# Fitting a minibinder to a TerB family protein

The chemical problem at this site was to cover a greasy surface without stranding the charges around it. The target, a bacterial tellurite resistance protein of the TerB family, presented aromatic and aliphatic side chains beside carboxylates and lysines, which are costly to bury without partners. All structures and outcomes here were computed rather than measured, and real binding may differ.

Target sequence: MIKRDELTKIYNLLKSTSDGNIRELELTHLITMSKNLISPYIFQTKKDFLFFASKIGFTVEDVCYDVLSKVFRKDNFGNFPTLISLFENLNKDSKNDEELNVFLAYQSLLRKITDITINELYA

Starting binder, 87 residues: SEYAELLEEVKKLKRAARRKGISFTSTFRAIRRELKRLLRDDGLGGIDPFDVDFDDEDNPEVRRFLDQLAKAIARVAKRFGLEDFAQ

In the starting model, the binder's second helix set F28 among target F49, F52, A53, I56 and F58, while its near end met target D66 and E120. The first helix ran past target K55 to D62, and a loop lay over target F52. Each variant was built on, and compared with, the best design so far, the working design. Substitutions always refer to the binder.

## Variant 1

Predicted engagement of the target by the K14R/F24V/P49L/F50D variant intensified. On the first helix, R14 kept the lysine's salt bridge to target D62 and its hydrogen bond to the target G57 backbone. On the second, the smaller V24 gave up side-chain packing with target Y65 and D66 but stayed against F58 and D62. In the loop, L49 still covered target F52, and D50 moved to target F51.

Binder R18 now paired with target D62, and binder S23 hydrogen-bonded to target D66 and E120. Trimming residue 24 may have let these polar groups approach, though no substitution was isolated. This became the working design.

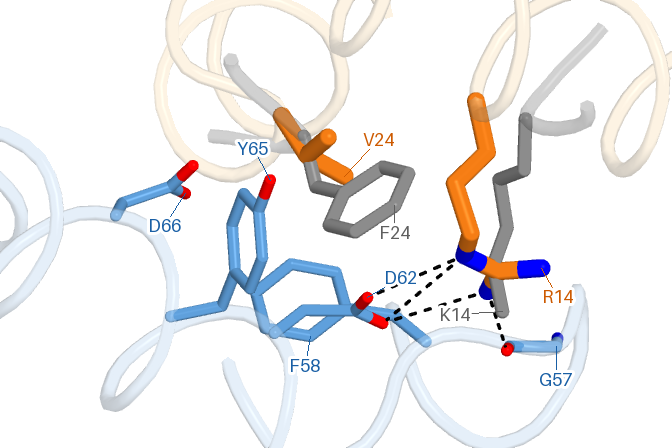
F24V and K14R near target G57, F58, D62, Y65 and D66, with old side chains gray, new ones orange and target residues blue. Dashes in these pictures mark polar contacts in a single prediction; the text counts only contacts that most of the models share.

## Variant 2

Given R18E/R29D/L44I/D50N, the binder was predicted to bind far worse. E18 lost the arginine's salt bridge to target D62 and its contact with Y65. D29, on the second helix, found target K70 but sat close to the like charges of D66 and E120, and the pose shifted. In the loop, residue 44 remained off the interface and N50 only grazed it. Turning two cations into anions beside an acidic surface was the likeliest cause.

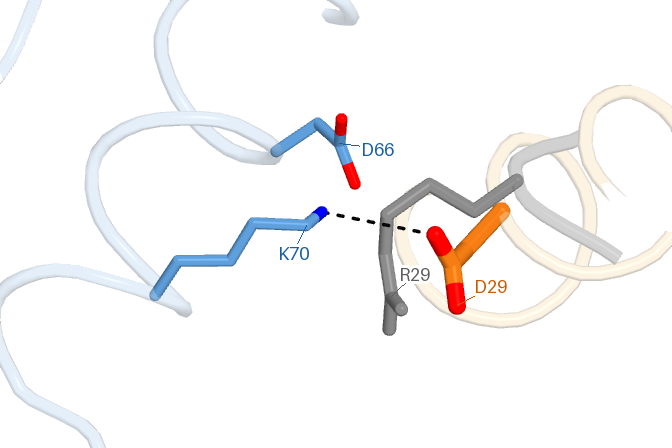
R29D near target D66 and K70, with the old binder laid onto the new pose.

## Variant 3

The F28H/L35Q/L49M/L69Y form was expected to grip the target far less tightly. No reliable complex emerged, so only the old contacts could be read. F28 had filled the target's hydrophobic patch, L35 and L49 had leaned on target F52, and L69, on the third helix, had brushed target I56. Polar groups at 28 and 35 plausibly made this greasy surface costlier to bury.

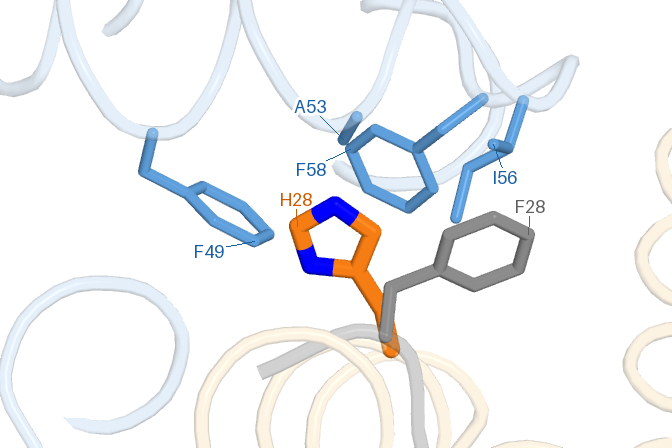
F28H among target F49, A53, I56 and F58, with the variant laid onto the earlier design's pose.

## Variant 4

With S23G/R29V, the modelled association deteriorated. Glycine, just before the second helix, had no hydroxyl to offer target D66 and E120. V29 touched target F49 and L121 but lost the arginine's hydrogen bond to the E120 backbone. Binder S26 picked up a bond to target E120, which apparently did not make up for the polar contacts removed.

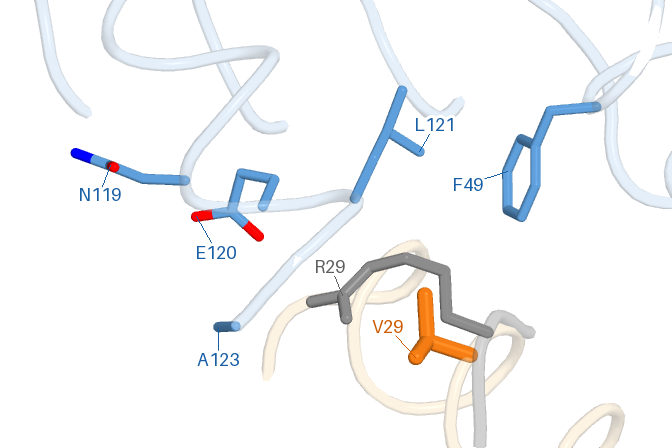
R29V beside target F49, N119, E120, L121 and A123.

## Variant 5

For E8R/R32W, the computed verdict on binding was little or no change. Residue 8, on the first helix, stayed clear of the target with either charge. W32, on the second, gave up the arginine's salt bridge to target D48 but lay against D48, F49 and F52. A broad ring seemed a fair exchange for the ion pair. The working design stayed as it was.

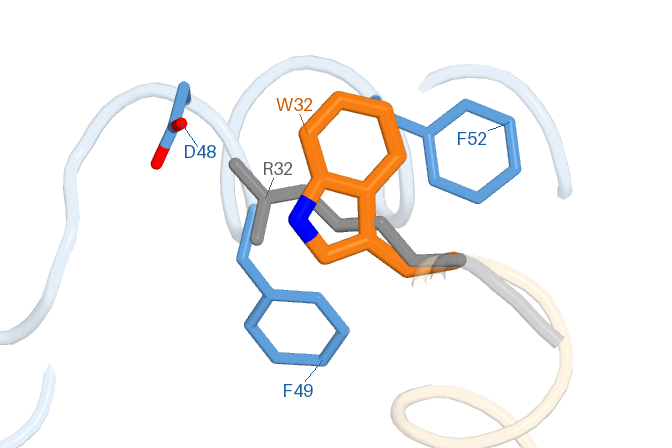
R32W against target D48, F49 and F52.

## Variant 6

The predicted consequence of Y3H/R14N/S23G for complex formation was a large loss. The model could not place the binder with confidence. Y3 had hydrogen-bonded to the target K55 backbone, R14 had held target G57 and D62, and S23 had reached target D66 and E120. Disturbing these separate polar anchors together may have been too much, but their individual costs could not be separated.

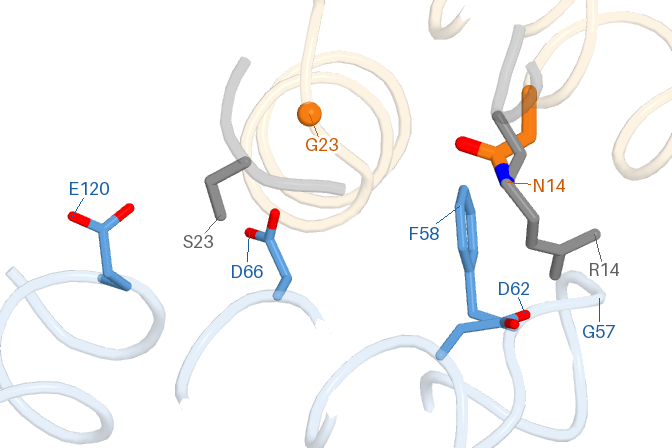
R14N and S23G near target G57, F58, D62, D66 and E120.

## Variant 7

Predicted engagement by the R18Y/R33I variant waned sharply. Y18 still hydrogen-bonded to target D62, but without the arginine's charge or its contact with Y65. Residue 33, on the second helix, made no lasting contact before or after. Binder R32 also lost its salt bridge to target D48, and binder D50 came close to that same carboxylate. A neutral hydrogen bond appeared to be a poor replacement for the ion pair at 18.

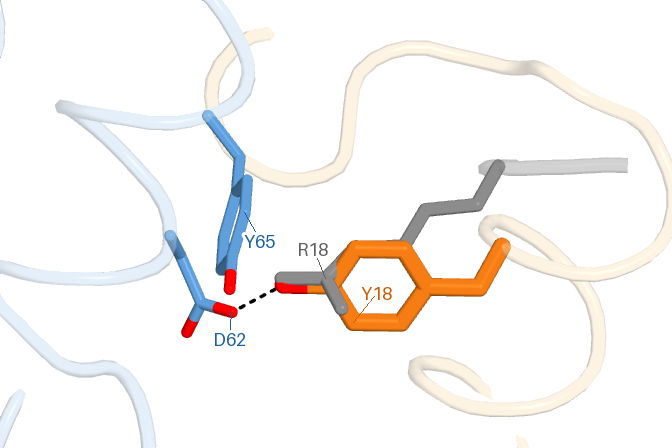
R18Y beside target D62 and Y65.

## Variant 8

Given R18I/S23A/R32A, the binder was expected to bind far worse. No dependable pose was found. The substitutions removed side chains that had paired with target D62, D66, E120 and D48, so probably too little was left to complement the acidic rim. Unlike tryptophan, alanine at 32 was also too small to stand in for arginine over target F49 and F52.

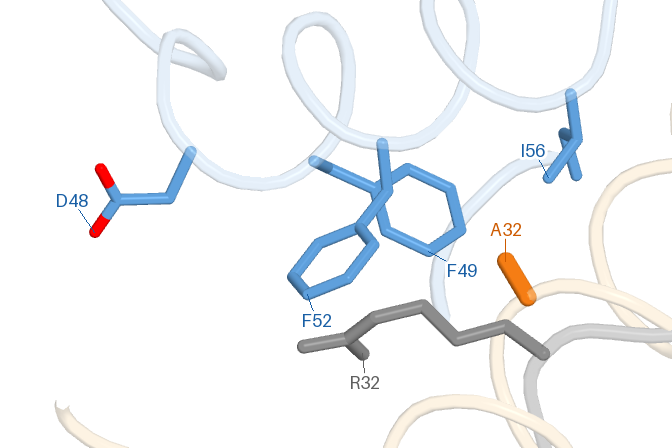
R32A near target D48, F49, F52 and I56.

## Variant 9

The F28Y/L44Q/F54I form gripped the target less tightly in the prediction. Y28 occupied the same hydrophobic patch and also reached target F52, but its hydroxyl found no evident partner, a possible desolvation cost. In the loop, I54 lost the phenylalanine's contact with target K55, and Q44 stayed away from the target. Either the hydroxyl or the lost loop contact could have accounted for the decline.

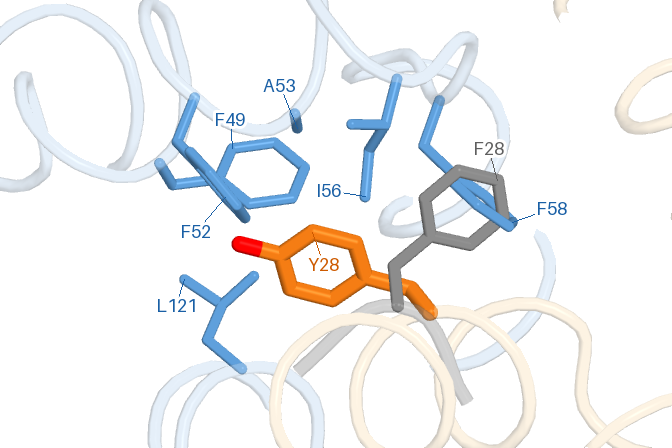
F28Y among target F49, F52, A53, I56, F58 and L121.

## Variant 10

With L7V/R18M/F28Y/L44I, the modelled association deteriorated severely. The binder had no well-defined position. V7 shortened a first-helix side chain that had rested on target I56, and M18 could not form a salt bridge with target D62. Since tyrosine at 28 had allowed a complex in variant 9, it was probably not the whole explanation.

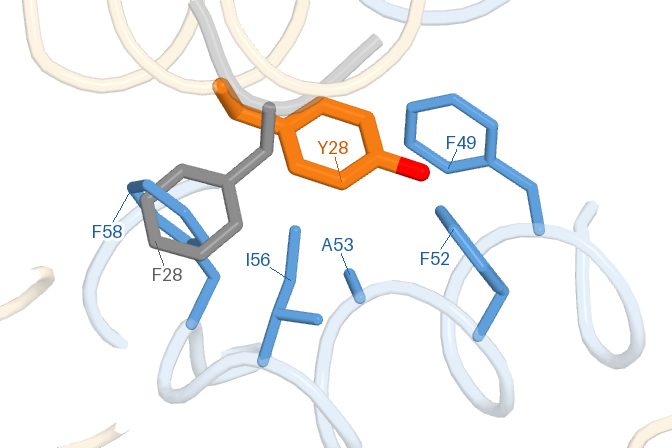
F28Y with target F49, F52, A53, I56 and F58.

## Variant 11

For S26R/R32Y/D58S, the computed verdict on binding was improvement. On the second helix, S26 had scarcely reached target E120, whereas R26 formed a salt bridge with it despite the nearby positive charge of target K70. Y32 lay against target D48, F49 and F52, as tryptophan had, and added a hydrogen bond to D48. Tyrosine seemed well suited to this boundary between aromatic and acidic surface.

Binder loop residue 58 stayed off the interface, while binder R29 gained contacts with target L121 and Y122. The credit could not be divided, and all three substitutions entered the working design.

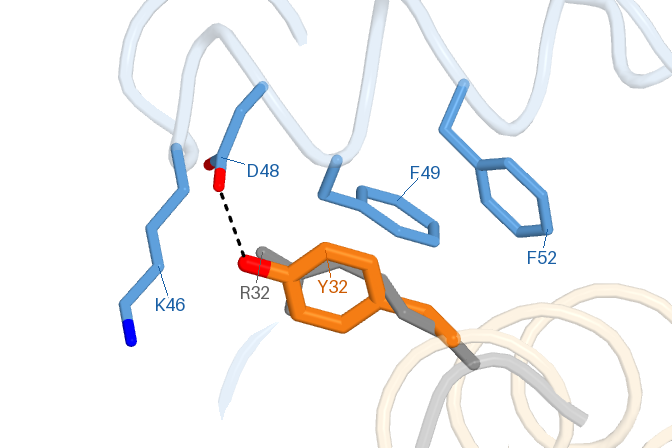
R32Y beside target K46, D48, F49 and F52.

## Variant 12

The predicted consequence of Y3L/I31T/L69F was a large loss of binding. L3 could not keep the tyrosine's hydrogen bond to the target K55 backbone. The smaller, more polar T31 on the second helix lost touch with target F52, and F69 met target I56 where leucine had met F52. Binder V10 also left I56. I would suspect a poorer fit around the hydrophobic patch.

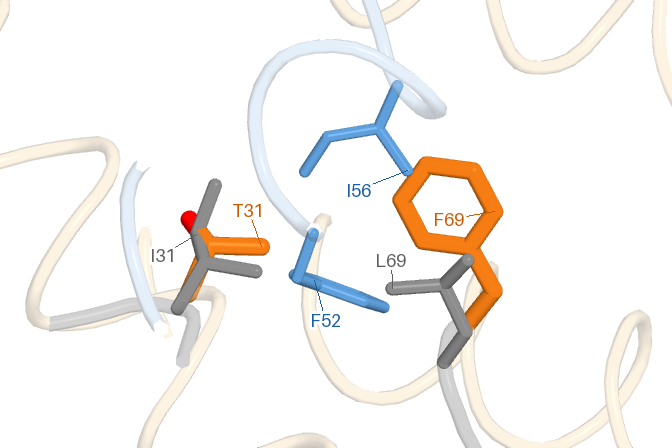
L69F and I31T near target F52 and I56.

## Variant 13

Predicted engagement by the R14E/L69M variant fell steeply. E14 lost the arginine's bonds to target G57 and D62. Binder R18 also let go of target D62 and Y65, and binder S23 of target D66, although M69 touched both target F52 and I56. A new carboxylate facing the acidic stretch could have loosened that whole edge.

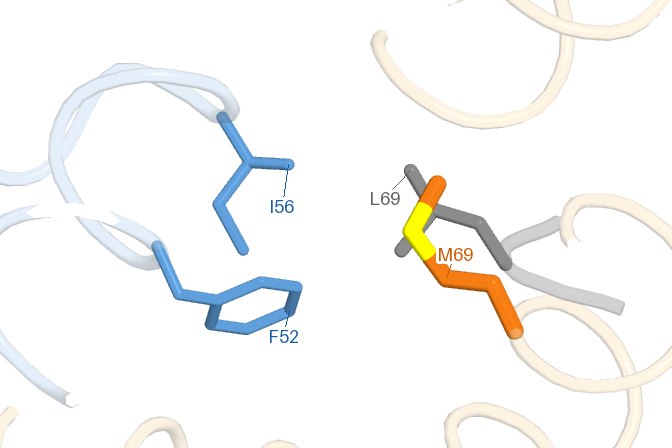
L69M beside target F52 and I56.

## Variant 14

Given F28S/R29H, the binder was predicted to bind worse. S28 retained target F49 and F58 but no longer reached A53, I56 or G57, presumably leaving the patch underfilled. H29 kept most of the arginine's contacts, though not its hydrogen bond to the target E120 backbone. Binder R14 and R18 both lost their salt bridges to target D62, so the disturbance spread to the first helix.

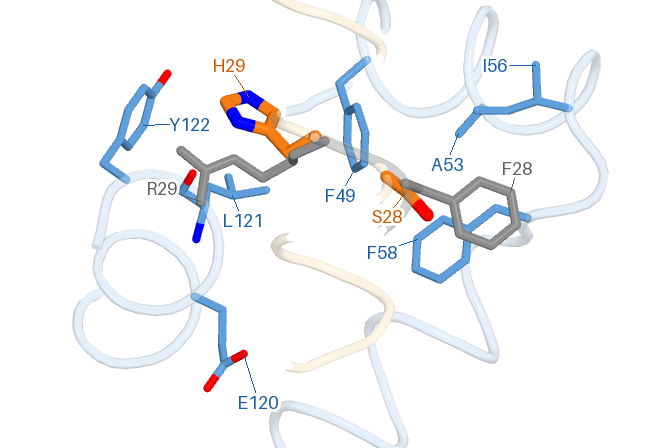
R29H and F28S near target F49, A53, I56, F58, E120, L121 and Y122.

## Variant 15

The R14L/L49R form was expected to grip the target more tightly. The substituted residues' own contacts did not explain this: L14 gave up the bonds to target G57 and D62 and merely grazed I56, while R49 left target F52 without finding a steady partner.

The first helix seemed instead to settle differently. Binder L7 gained target K55, K11 gained target I56, and R18 now paired with target D66, while Y3 lost its hydrogen bond. The ion pair at 14 was evidently dispensable in this setting, and the variant became the working design.

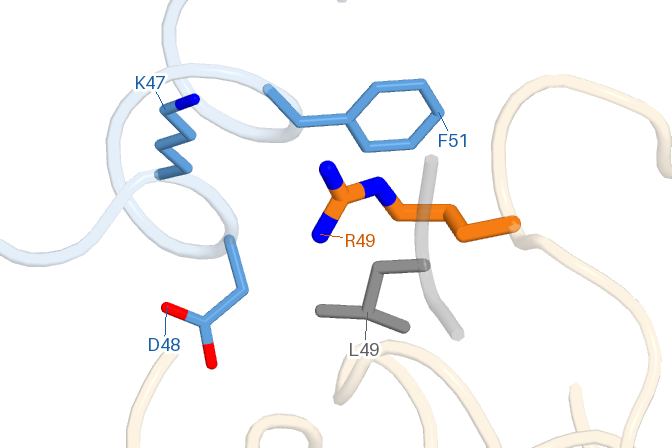
L49R near target K47, D48 and F51, with the old binder laid onto the new pose.

## Variant 16

With K11D/R18M/L69F, the modelled association deteriorated greatly. No convincing complex was obtained. D11 put a short, charged side chain where lysine had lain against target I56, M18 removed the charge paired with target D66, and F69 added bulk near target F52. The substitutions at 18 and 69 had each appeared in an earlier poor variant, so either was suspect, as was the new carboxylate.

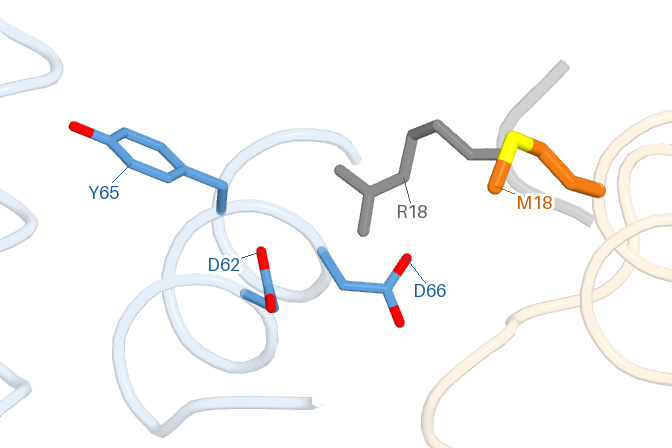
R18M near target D62, Y65 and D66.

## Variant 17

For K11M/S23Q/Y32W/R33V, the computed verdict on binding was severe impairment. The pose was too uncertain to interpret. Previously K11 had touched target I56, and S23, Y32 and R33 had hydrogen-bonded to target E120, D48 and the Y122 backbone, respectively. Tryptophan at 32 had been tolerated in variant 5, which suggested that the other substitutions, or the combination, did the damage.

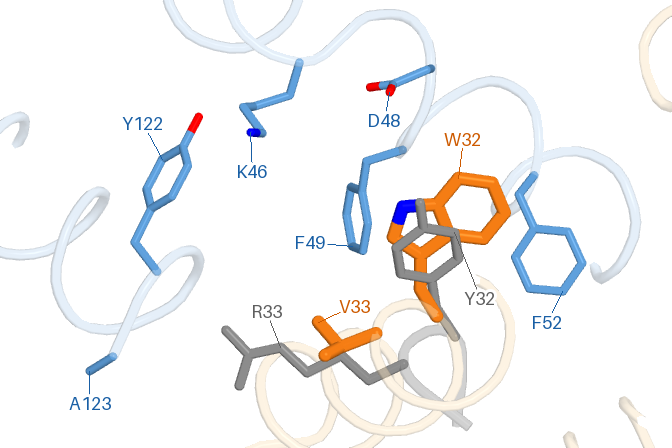
Y32W and R33V near target K46, D48, F49, F52, Y122 and A123.

## Variant 18

The predicted consequence of R18K/R26Q/R33Q/L35D for complex formation was a large loss. K18 kept the charge but held neither target Y65 nor D66, hinting that arginine's reach and flat guanidinium mattered. Q26 lost the salt bridge to target E120, and Q33 the hydrogen bond to the target Y122 backbone. D35 placed an acid where leucine had skimmed target F52. Much of the polar rim was thus released at once.

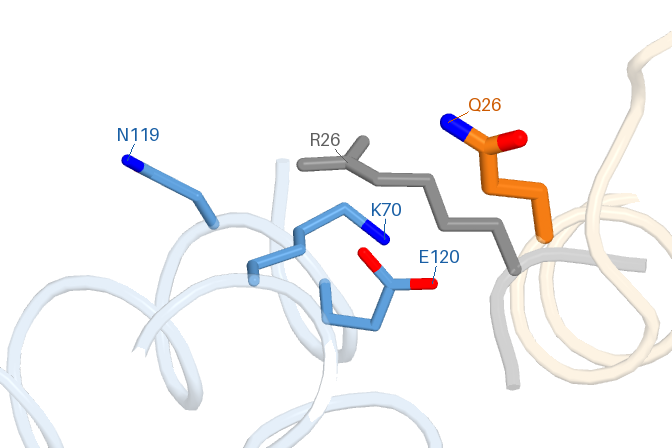
R26Q near target K70, N119 and E120.

## Variant 19

Predicted engagement by the L14V/R18F variant waned markedly. Neither new side chain held a contact: V14 fell away from target I56, and F18 lost both target Y65 and the salt bridge to D66. Binder L7, V10 and K11 also lost contacts with target K55 or I56. The first helix may have depended on R18 as a tether, although V14 could have contributed.

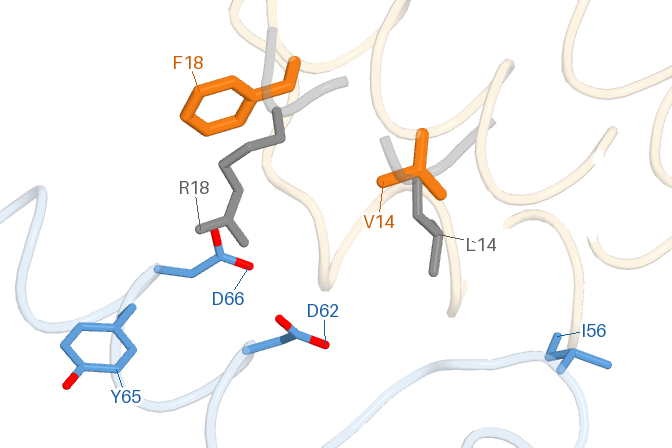
R18F and L14V near target I56, D62, Y65 and D66.

## The final design

The best design overall was variant 15, which carried K14L/F24V/S26R/R32Y/P49R/F50D/D58S relative to the start. It was predicted to bind far better than the starting binder, with a confidently modelled interface.

Final sequence: SEYAELLEEVKKLLRAARRKGISVTRTFRAIYRELKRLLRDDGLGGIDRDDVDFDDESNPEVRRFLDQLAKAIARVAKRFGLEDFAQ

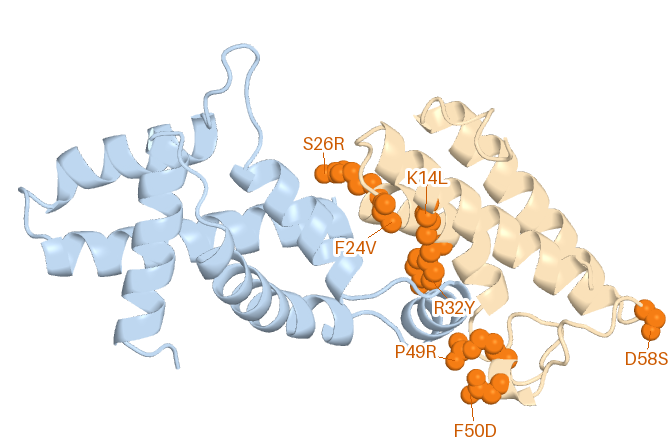
The whole final complex, with the target pale blue, the binder pale orange and side chains that differ from the start as orange spheres.

## What this target wants from a binder

The predictions favored a hydrophobic center with a basic, hydrogen-bonding rim. Binder F28 filled the patch formed by target F49, F52, A53, I56 and F58, supported by V24 and I31, while binder L7, V10 and K11 covered target I56. At position 32, tyrosine could both cover the target's rings and hydrogen-bond to its D48.

At the rim, the models favored arginine at 18 for target Y65 and D62 or D66, and arginine at 26 for target E120. Every variant that replaced R18 was predicted to bind far worse, though none changed it alone. Small hydroxyl side chains at 23 and 25, together with the backbone at the start of the second helix, served target E120 and D66. Binder R29 and R33 reached the backbone of the target's C-terminal residues.

The predictions argued against acids at binder positions 14, 18 and 29, smaller or more polar residues at 28 and 31, and replacing S23 or L69, always with the caveat that substitutions came in groups. They did not demand every possible salt bridge: those at 14 and 32 were both given up in variants predicted to bind better.